A glutamate exposed on a helix, with an aspartate in the loop just beyond it, is the most distinctive feature of this site on HypA, a hydrogenase maturation factor from Methanobrevibacter. HypA helps deliver nickel to hydrogenase enzymes. The binder is a nanobody, and both chains are numbered sequentially.

Target, HypA: MHSSTVVQSILNVALETAEEYDANKVTEINVEIGKLNWITTDKLKYIFSVLSKDTLAENAELIVNEADAKIKCYNCNYIGLIDNINKEIIPMVLCPKCGSHRVNVLKGYDLNIGNITIEK

Starting nanobody: QVQLVETGGGLVQTGGSLRLSCKASGRLRVIRAMGWFRQAPGKERDFVAKINLRDGSTTYADSVKGRFTISRDNASNMVYLLMNNLKPEDTAVYYCAASYNSNSYVNLPFLWAYWGQGTQVTVSS

The predicted pose of the binder on its target:
Amino acid sequence: MHSSTVVQSILNVALETAEEYDANKVTEINVEIGKLNWITTDKLKYIFSVLSKDTLAENAELIVNEADAKIKCYNCNYIGLIDNINKEIIPMVLCPKCGSHRVNVLKGYDLNIGNITIEK
Amino acid sequence: QVQLVETGGGLVQTGGSLRLSCKASGRLRVIRAMGWFRQAPGKERDFVAKINLRDGSTTYADSVKGRFTISRDNASNMVYLLMNNLKPEDTAVYYCAASYNSNSYVNLPFLWAYWGQGTQVTVSS
């Protein structure tokens, strides 16, 4: 899924919310993105600024919070968070306890839309 | 929630003309653009024309520029596609679409939030 598709989905939800509540402006959109998601915060905000032009969400603040990933390791049975991810150095998810690649990612890829702040 | 209903498709001879209509209903206040796409058998859905609902500016695919005209009637929430000098390669299902964005940089199907069911246009030799 392209970054533009993700950002367009965020924008659509915000504008649908504004229409539902008869708002004149969207001022803030909170988004939670898993740390394992390939889309960077900077790219998300840049594409949002482009796509939101001439909409009720123009100049809205896109607040992006990164969520820690959680894994289950099948080598050492660790279940827990990983928050020391460096996407530039390690392209795959490894267990923080034993270094095994035999892990199941329980959460960390998702993007979720949180609160949307509007002005009436 | 926006609903789009296309009418006006049909069979026409090469060189002929048709006018497609799209009636928009529902929550339209935040919609910024309406447009037309078309899909020929075995091909992807292609951009045809777009109209910015705020300033009335229009954008056309190169293949239809000079032959097709998109227009609107704000009072009735209607958008039209007047197709002149039709060619066999214009044969396709034509879809009306609506977008929250008016940005012409992103005339791609995934940027359009609402779609009609389509109307068949067949141009015979």

The glutamate is the target's E19 and the aspartate its D22. Beside them lies a greasier strip of helix, with N12, L15 and A18, and across from it a second patch made by L51, D54 and L56. In the starting model, the nanobody's first loop (CDR1) lay over E19, with R29 forming a salt bridge to it. The third loop (CDR3) covered the helix through Y100 and reached Q8 and L51 through N101. From the second loop (CDR2), R54 paired with the target's D54.

Both the structures and the verdicts here are computed, not measured: each effect on binding was judged from how a structure prediction model rated the interface. Each design carried two swaps, made on the running best.

**Design 1: V30L and L108F**

V30, in CDR1, packed against the target's E19 and L56. L108, in CDR3, had no steady contact with the target. With V30L and L108F together, the design scored above the starting nanobody and became the running best. L30 still covered E19 and L56 and now also reached L15 and A18, while F108 packed on M1. Y100 lost its hydrogen bond to E16. The likely gain was the extra nonpolar surface buried by two larger side chains, though the pair doesn't show how much each contributed.

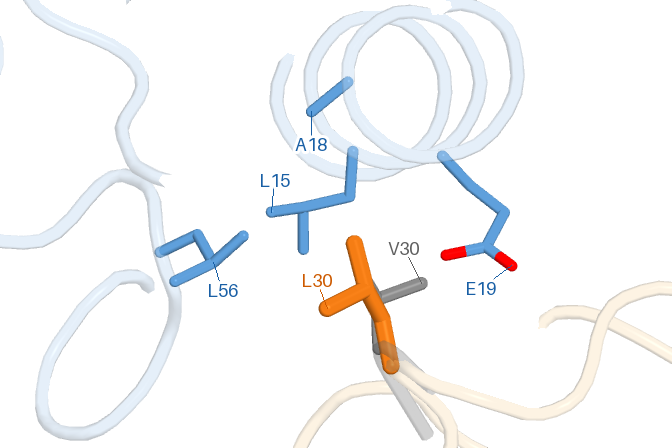
Close-up of V30L, with the old side chain in gray, the new one in orange and the target's L15, A18, E19 and L56 in blue. Dashes in these pictures mark polar contacts in a single prediction; the text goes by what most predictions agree on, which may be fewer bonds.

**Design 2: R54L and Y100F**

By now R54, in CDR2, only grazed the target's D54. Y100, in CDR3, packed on N12, L15 and E16. R54L and Y100F were predicted to impair binding, so the running best stood. F100 kept all three of the tyrosine's packing partners, while L54 had no steady contact. Leucine can't offer the positive charge that suits an aspartate, which may explain part of the loss.

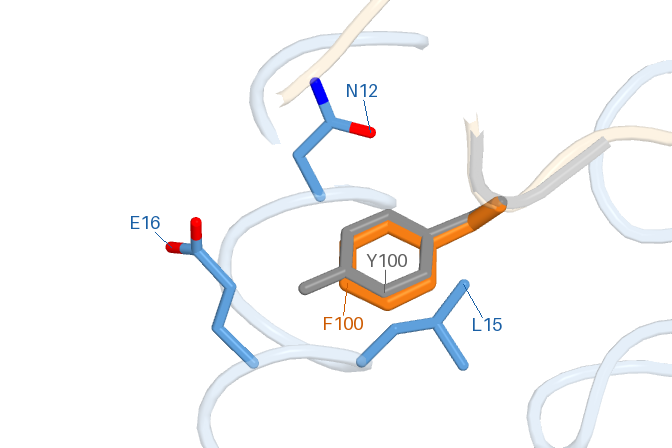
Close-up of Y100F beside the target's N12, L15 and E16.

**Design 3: R29F and F110E**

In CDR1, R29 held E19 in a salt bridge and hydrogen-bonded to the backbone of A23. In CDR3, F110 packed on the target's M1, S4, T5 and Q8. The design with R29F and F110E scored far below the running best, which was kept. The model gave no reliable placement for either new side chain, so no new contacts can be described. Phenylalanine can't form a salt bridge, and glutamate is a poor stand-in for a packed aromatic ring; either could have contributed.

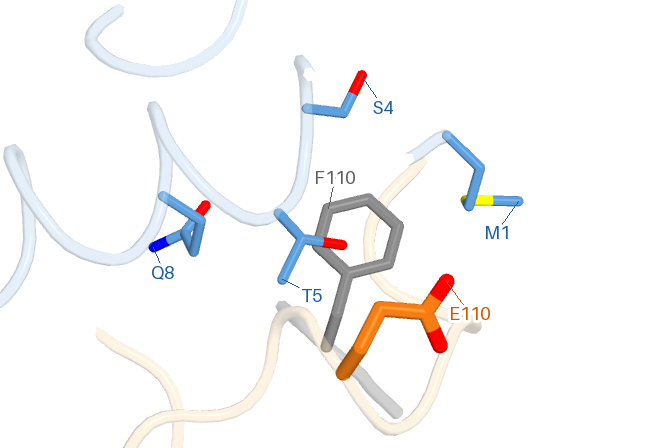
Close-up of F110E, laid onto the earlier design's pose, with the target's M1, S4, T5 and Q8.

**Design 4: R27G and N101Q**

R27, in CDR1, packed on E19 and hydrogen-bonded to its backbone. N101, in CDR3, hydrogen-bonded to Q8 and to the backbone of L51. Swapping in R27G and N101Q was expected to enhance affinity, and this design became the running best. G27 merely brushed E19, while Q101 kept both of the asparagine's hydrogen bonds. Nearby, R29 gained a hydrogen bond to the backbone of A18 and another, from its own backbone, to E19. Those may have made up for the contacts lost with R27, but the contacts alone don't fully explain the gain.

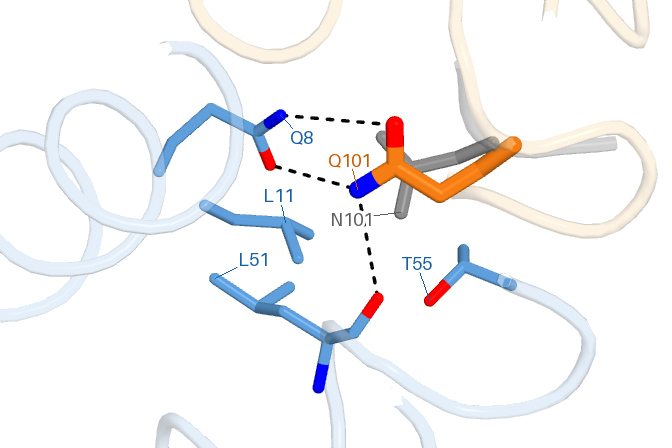
Close-up of N101Q with the target's Q8, L11, L51 and T55.

**Design 5: R32Y and Y100H**

R32, in CDR1, lightly touched the target's D54, and Y100 packed on N12 and L15. R32Y and Y100H were predicted to impair binding severely, and the running best was unchanged. Neither new residue had a dependable pose. Histidine is smaller and more polar than tyrosine, so it was probably a weaker partner for L15, but the effect of R32Y can't be separated out.

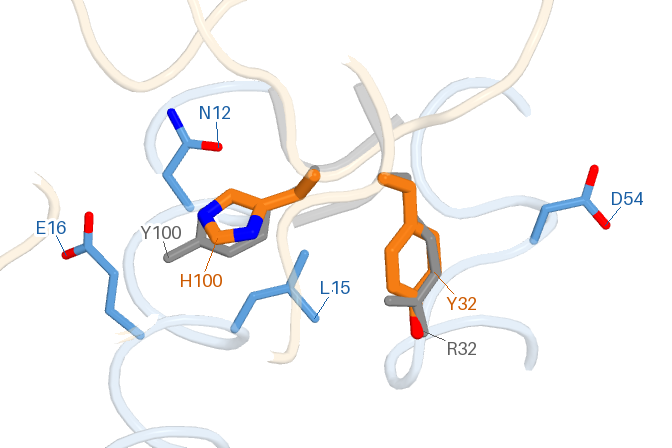
Close-up of Y100H and R32Y with the target's N12, L15, E16 and D54.

**Design 6: R29T and L111A**

R29 now made salt bridges to both E19 and D22, along with hydrogen bonds to the backbone of A18 and A23. L111, in CDR3, sat lightly against Q8 and L51. With R29T and L111A, the design fell far below the running best and was set aside. T29 kept only a hydrogen bond to E19, and A111 only a light touch on Q8. New packing by Q101 on L11, and by Y105 on V50 and L51, did not make up the difference. Threonine has no charge to offer two acidic residues, the likeliest reason for the drop.

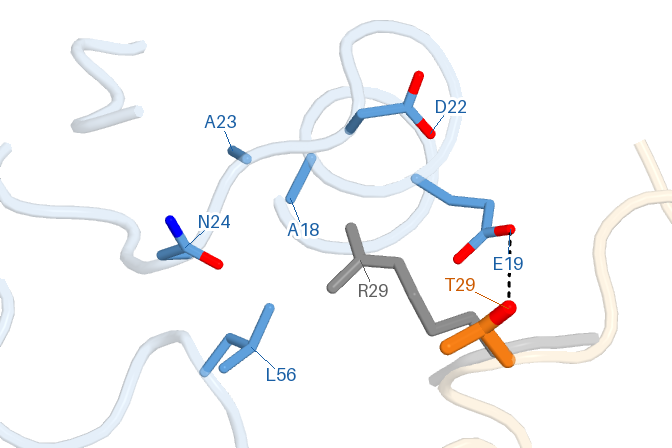
Close-up of R29T with the target's A18, E19, D22, A23, N24 and L56.

**Design 7: L30S and Y100N**

L30 packed on L15, A18, E19 and L56, and Y100 on N12 and L15. L30S and Y100N together were expected to reduce affinity greatly, so the running best carried on. No trustworthy pose emerged for S30 or N100. Both swaps put small polar groups where larger side chains had covered nonpolar surface, which would be expected to weaken the packing.

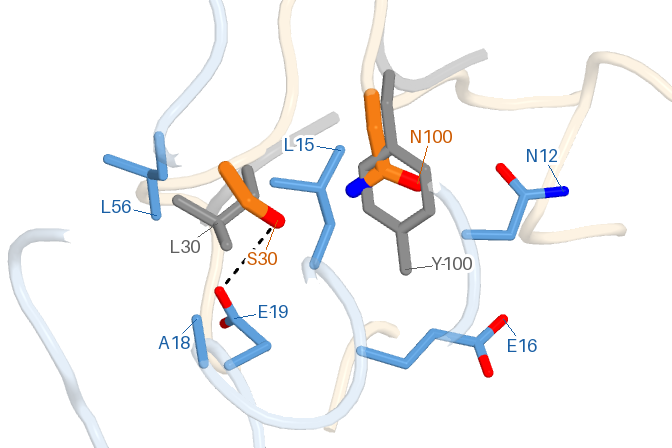
Close-up of L30S and Y100N with the target's N12, L15, E16, A18, E19 and L56.

**Design 8: G27R and L30V**

G27 just brushed E19, while L30 covered L15, A18, E19 and L56. The design with G27R and L30V scored below the running best, which stayed in place. R27 packed on E19, hydrogen-bonded to its backbone and formed a salt bridge with D22. V30 kept E19 and L56 but lost L15 and A18, and R29 lost its backbone hydrogen bond to E19. Valine's shorter reach may have cost more than the added arginine returned.

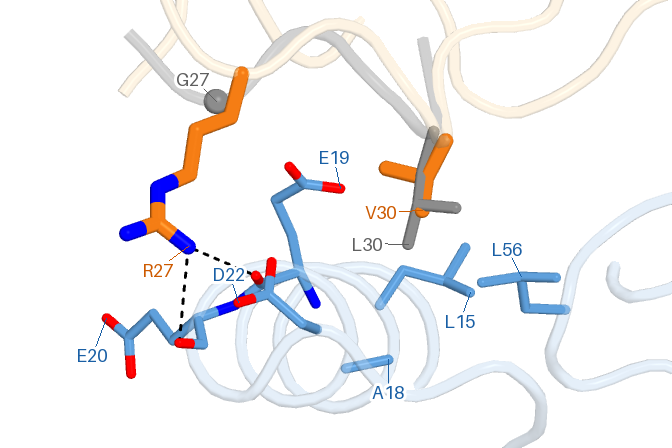
Close-up of L30V and G27R with the target's L15, A18, E19, E20, D22 and L56.

**Design 9: R29K and Y100M**

R29 still bridged E19 and D22 and bonded to the backbone of A18 and A23; Y100 still packed on N12 and L15. R29K with Y100M was predicted to impair binding by a wide margin, and the running best held. K29 kept only the salt bridge to D22, while M100 packed on the same two residues as the tyrosine. Lysine has the charge but fewer hydrogen-bonding groups than arginine, which fits the thinner set of contacts.

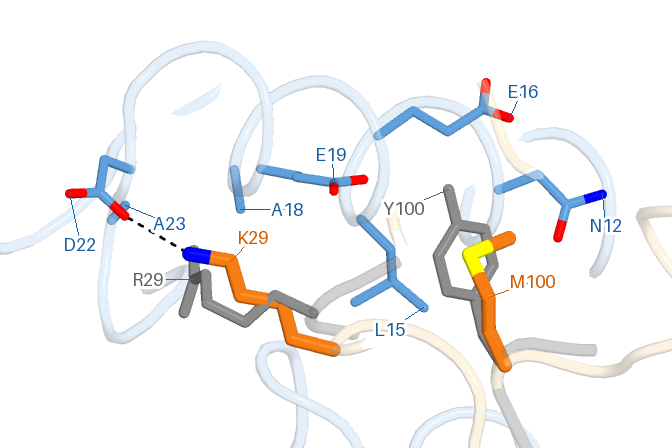
Close-up of R29K and Y100M with the target's N12, L15, E16, A18, E19, D22 and A23.

**Design 10: L30F and Q101T**

L30 spanned L15, A18, E19 and L56, and Q101 hydrogen-bonded to Q8 and the backbone of L51. Placing L30F and Q101T together sent the design far below the running best, and neither was carried forward. Both new side chains lacked a confident placement. Threonine is shorter than glutamine and may not have spanned the same two partners; whether phenylalanine was too bulky is unresolved.

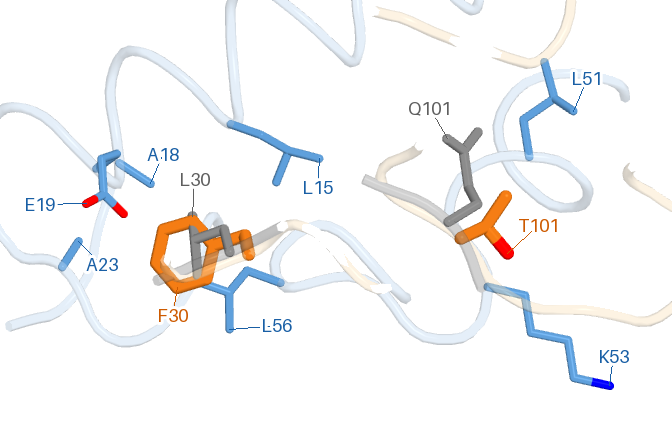
Close-up of L30F and Q101T with the target's L15, A18, E19, A23, L51, K53 and L56.

**Design 11: G27E and Q101L**

G27 lay lightly beside E19, and Q101 held its hydrogen bonds to Q8 and L51. G27E and Q101L were expected to reduce affinity sharply, leaving the running best as it was. The model couldn't place either residue reliably. A glutamate near the target's E19 would bring like charges together, and leucine's side chain can't hydrogen-bond, so both swaps are plausible culprits.

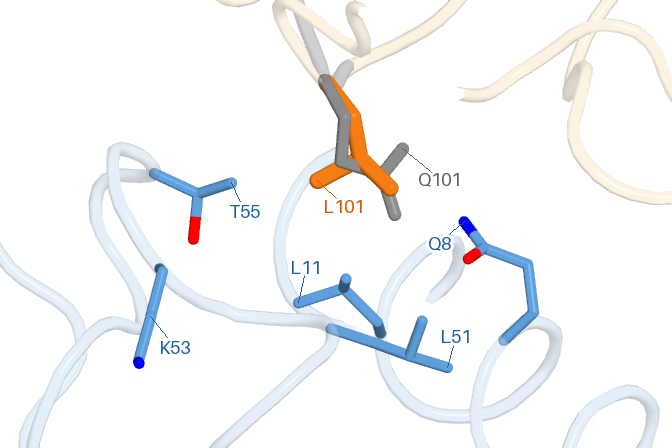
Close-up of Q101L, laid onto the earlier design's pose, with the target's Q8, L11, L51, K53 and T55.

**Design 12: G27N and L30P**

Again G27 barely met E19, while L30 packed on L15, A18, E19 and L56. With G27N and L30P, predicted binding was much poorer, and the running best remained. N27 and P30 both packed on E19, but P30 reached none of leucine's other partners. R29 also lost its hydrogen bonds to A18 and E19, though R32 gained one to the backbone of D54. The lost nonpolar cover probably mattered.

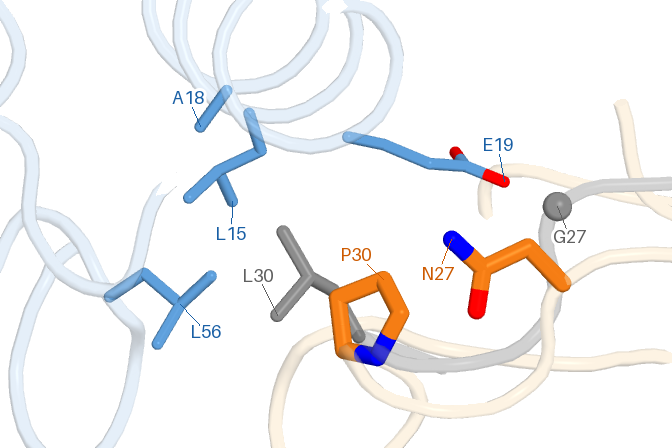
Close-up of L30P and G27N with the target's L15, A18, E19 and L56.

**Design 13: L30V and Q101R**

L30 had its four packing partners, and Q101 its two hydrogen bonds. The design combining L30V and Q101R scored far below the running best and was not adopted. R101 kept both hydrogen bonds, and V30 kept only E19 and L56. R32 and S102 gained contacts with D54, yet R29 lost its salt bridge to E19 and its hydrogen bond to A18. Trading contacts at E19 for contacts at D54 looks like a poor exchange here, though the cause remains uncertain.

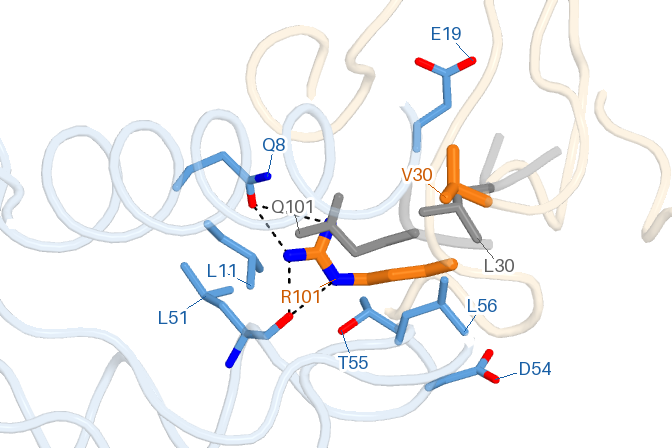
Close-up of Q101R and L30V with the target's Q8, L11, E19, L51, D54, T55 and L56.

**Design 14: R32Q and S102D**

R32 scarcely touched D54, and S102, in CDR3, had no steady contact with the target. R32Q and S102D were predicted to improve binding, and the design became the running best. Q32 hydrogen-bonded to the backbone of D54, and Y105 now packed on L51. D102 still had no steady contact, so its part is unexplained. Glutamine's neutral, polar side chain seems well suited to that backbone.

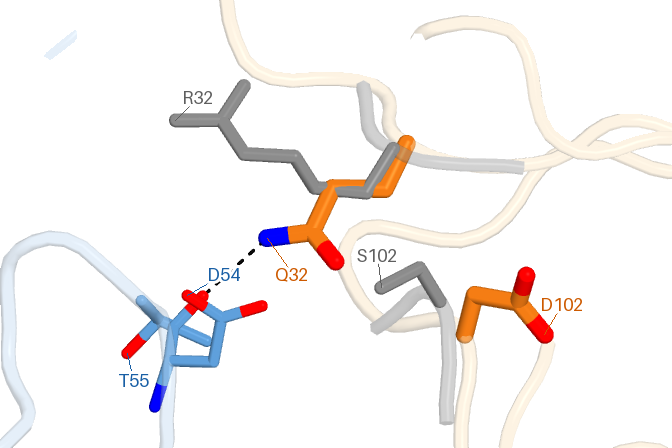
Close-up of R32Q and S102D with the target's D54 and T55.

**Design 15: G27F and Y100K**

G27 rested lightly near E19, and Y100 packed on N12 and L15. G27F and Y100K put the design far below the running best, so they were dropped. Neither new side chain settled into a reliable pose. Lysine lacks tyrosine's aromatic ring and brings a charge to L15, a likely mismatch.

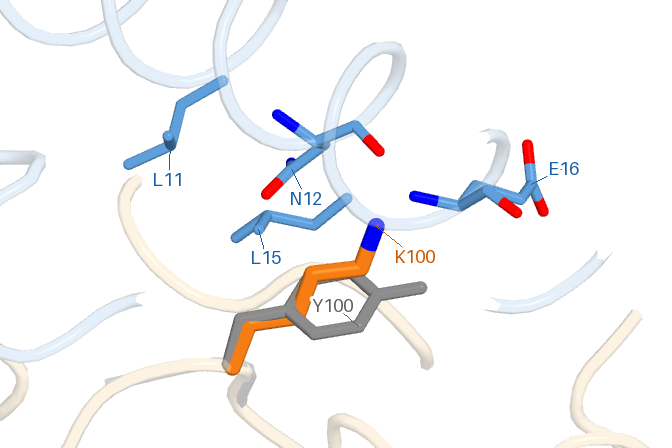
Close-up of Y100K, laid onto the earlier design's pose, with the target's L11, N12, L15 and E16.

**The overall best**

Design 14 was the overall best. It carried V30L, L108F, R27G, N101Q, R32Q and S102D, and scored far above the starting nanobody.

Best nanobody: QVQLVETGGGLVQTGGSLRLSCKASGGLRLIQAMGWFRQAPGKERDFVAKINLRDGSTTYADSVKGRFTISRDNASNMVYLLMNNLKPEDTAVYYCAASYQDNSYVNFPFLWAYWGQGTQVTVSS

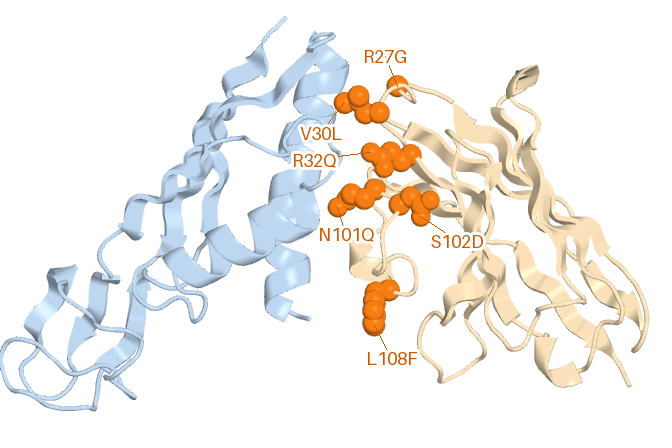
The whole final complex, with the target in pale blue, the binder in pale orange and the side chains that differ from the start as orange spheres.

**What this target wants from a binder**

Every swap was tested with a partner, so these lessons are what the predictions favor, not isolated effects.

Position 29 wants arginine, which can answer E19 and D22 while bonding to nearby backbone. Phenylalanine, threonine and lysine all came with large predicted losses. Position 30 favors leucine, which spans L15, A18, E19 and L56; valine covered less, and serine, proline and phenylalanine appeared only in much weaker designs.

Position 100 favors tyrosine against N12 and L15. Phenylalanine came with the mildest loss; histidine, asparagine, methionine and lysine came with large ones. Position 101 favors glutamine, bonded to Q8 and the backbone of L51. Arginine kept those bonds in a far weaker design, so the bonds alone aren't enough.

Glycine is the best-supported choice at position 27, and an acid there risks repulsion from E19. Glutamine at 32 suits the backbone of D54, arginine at 54 suits its charge, and an aromatic at 110 suits the patch around S4, T5 and Q8. Above all, avoid giving up the arginine at E19 and D22 or the nonpolar cover beside it for new contacts elsewhere.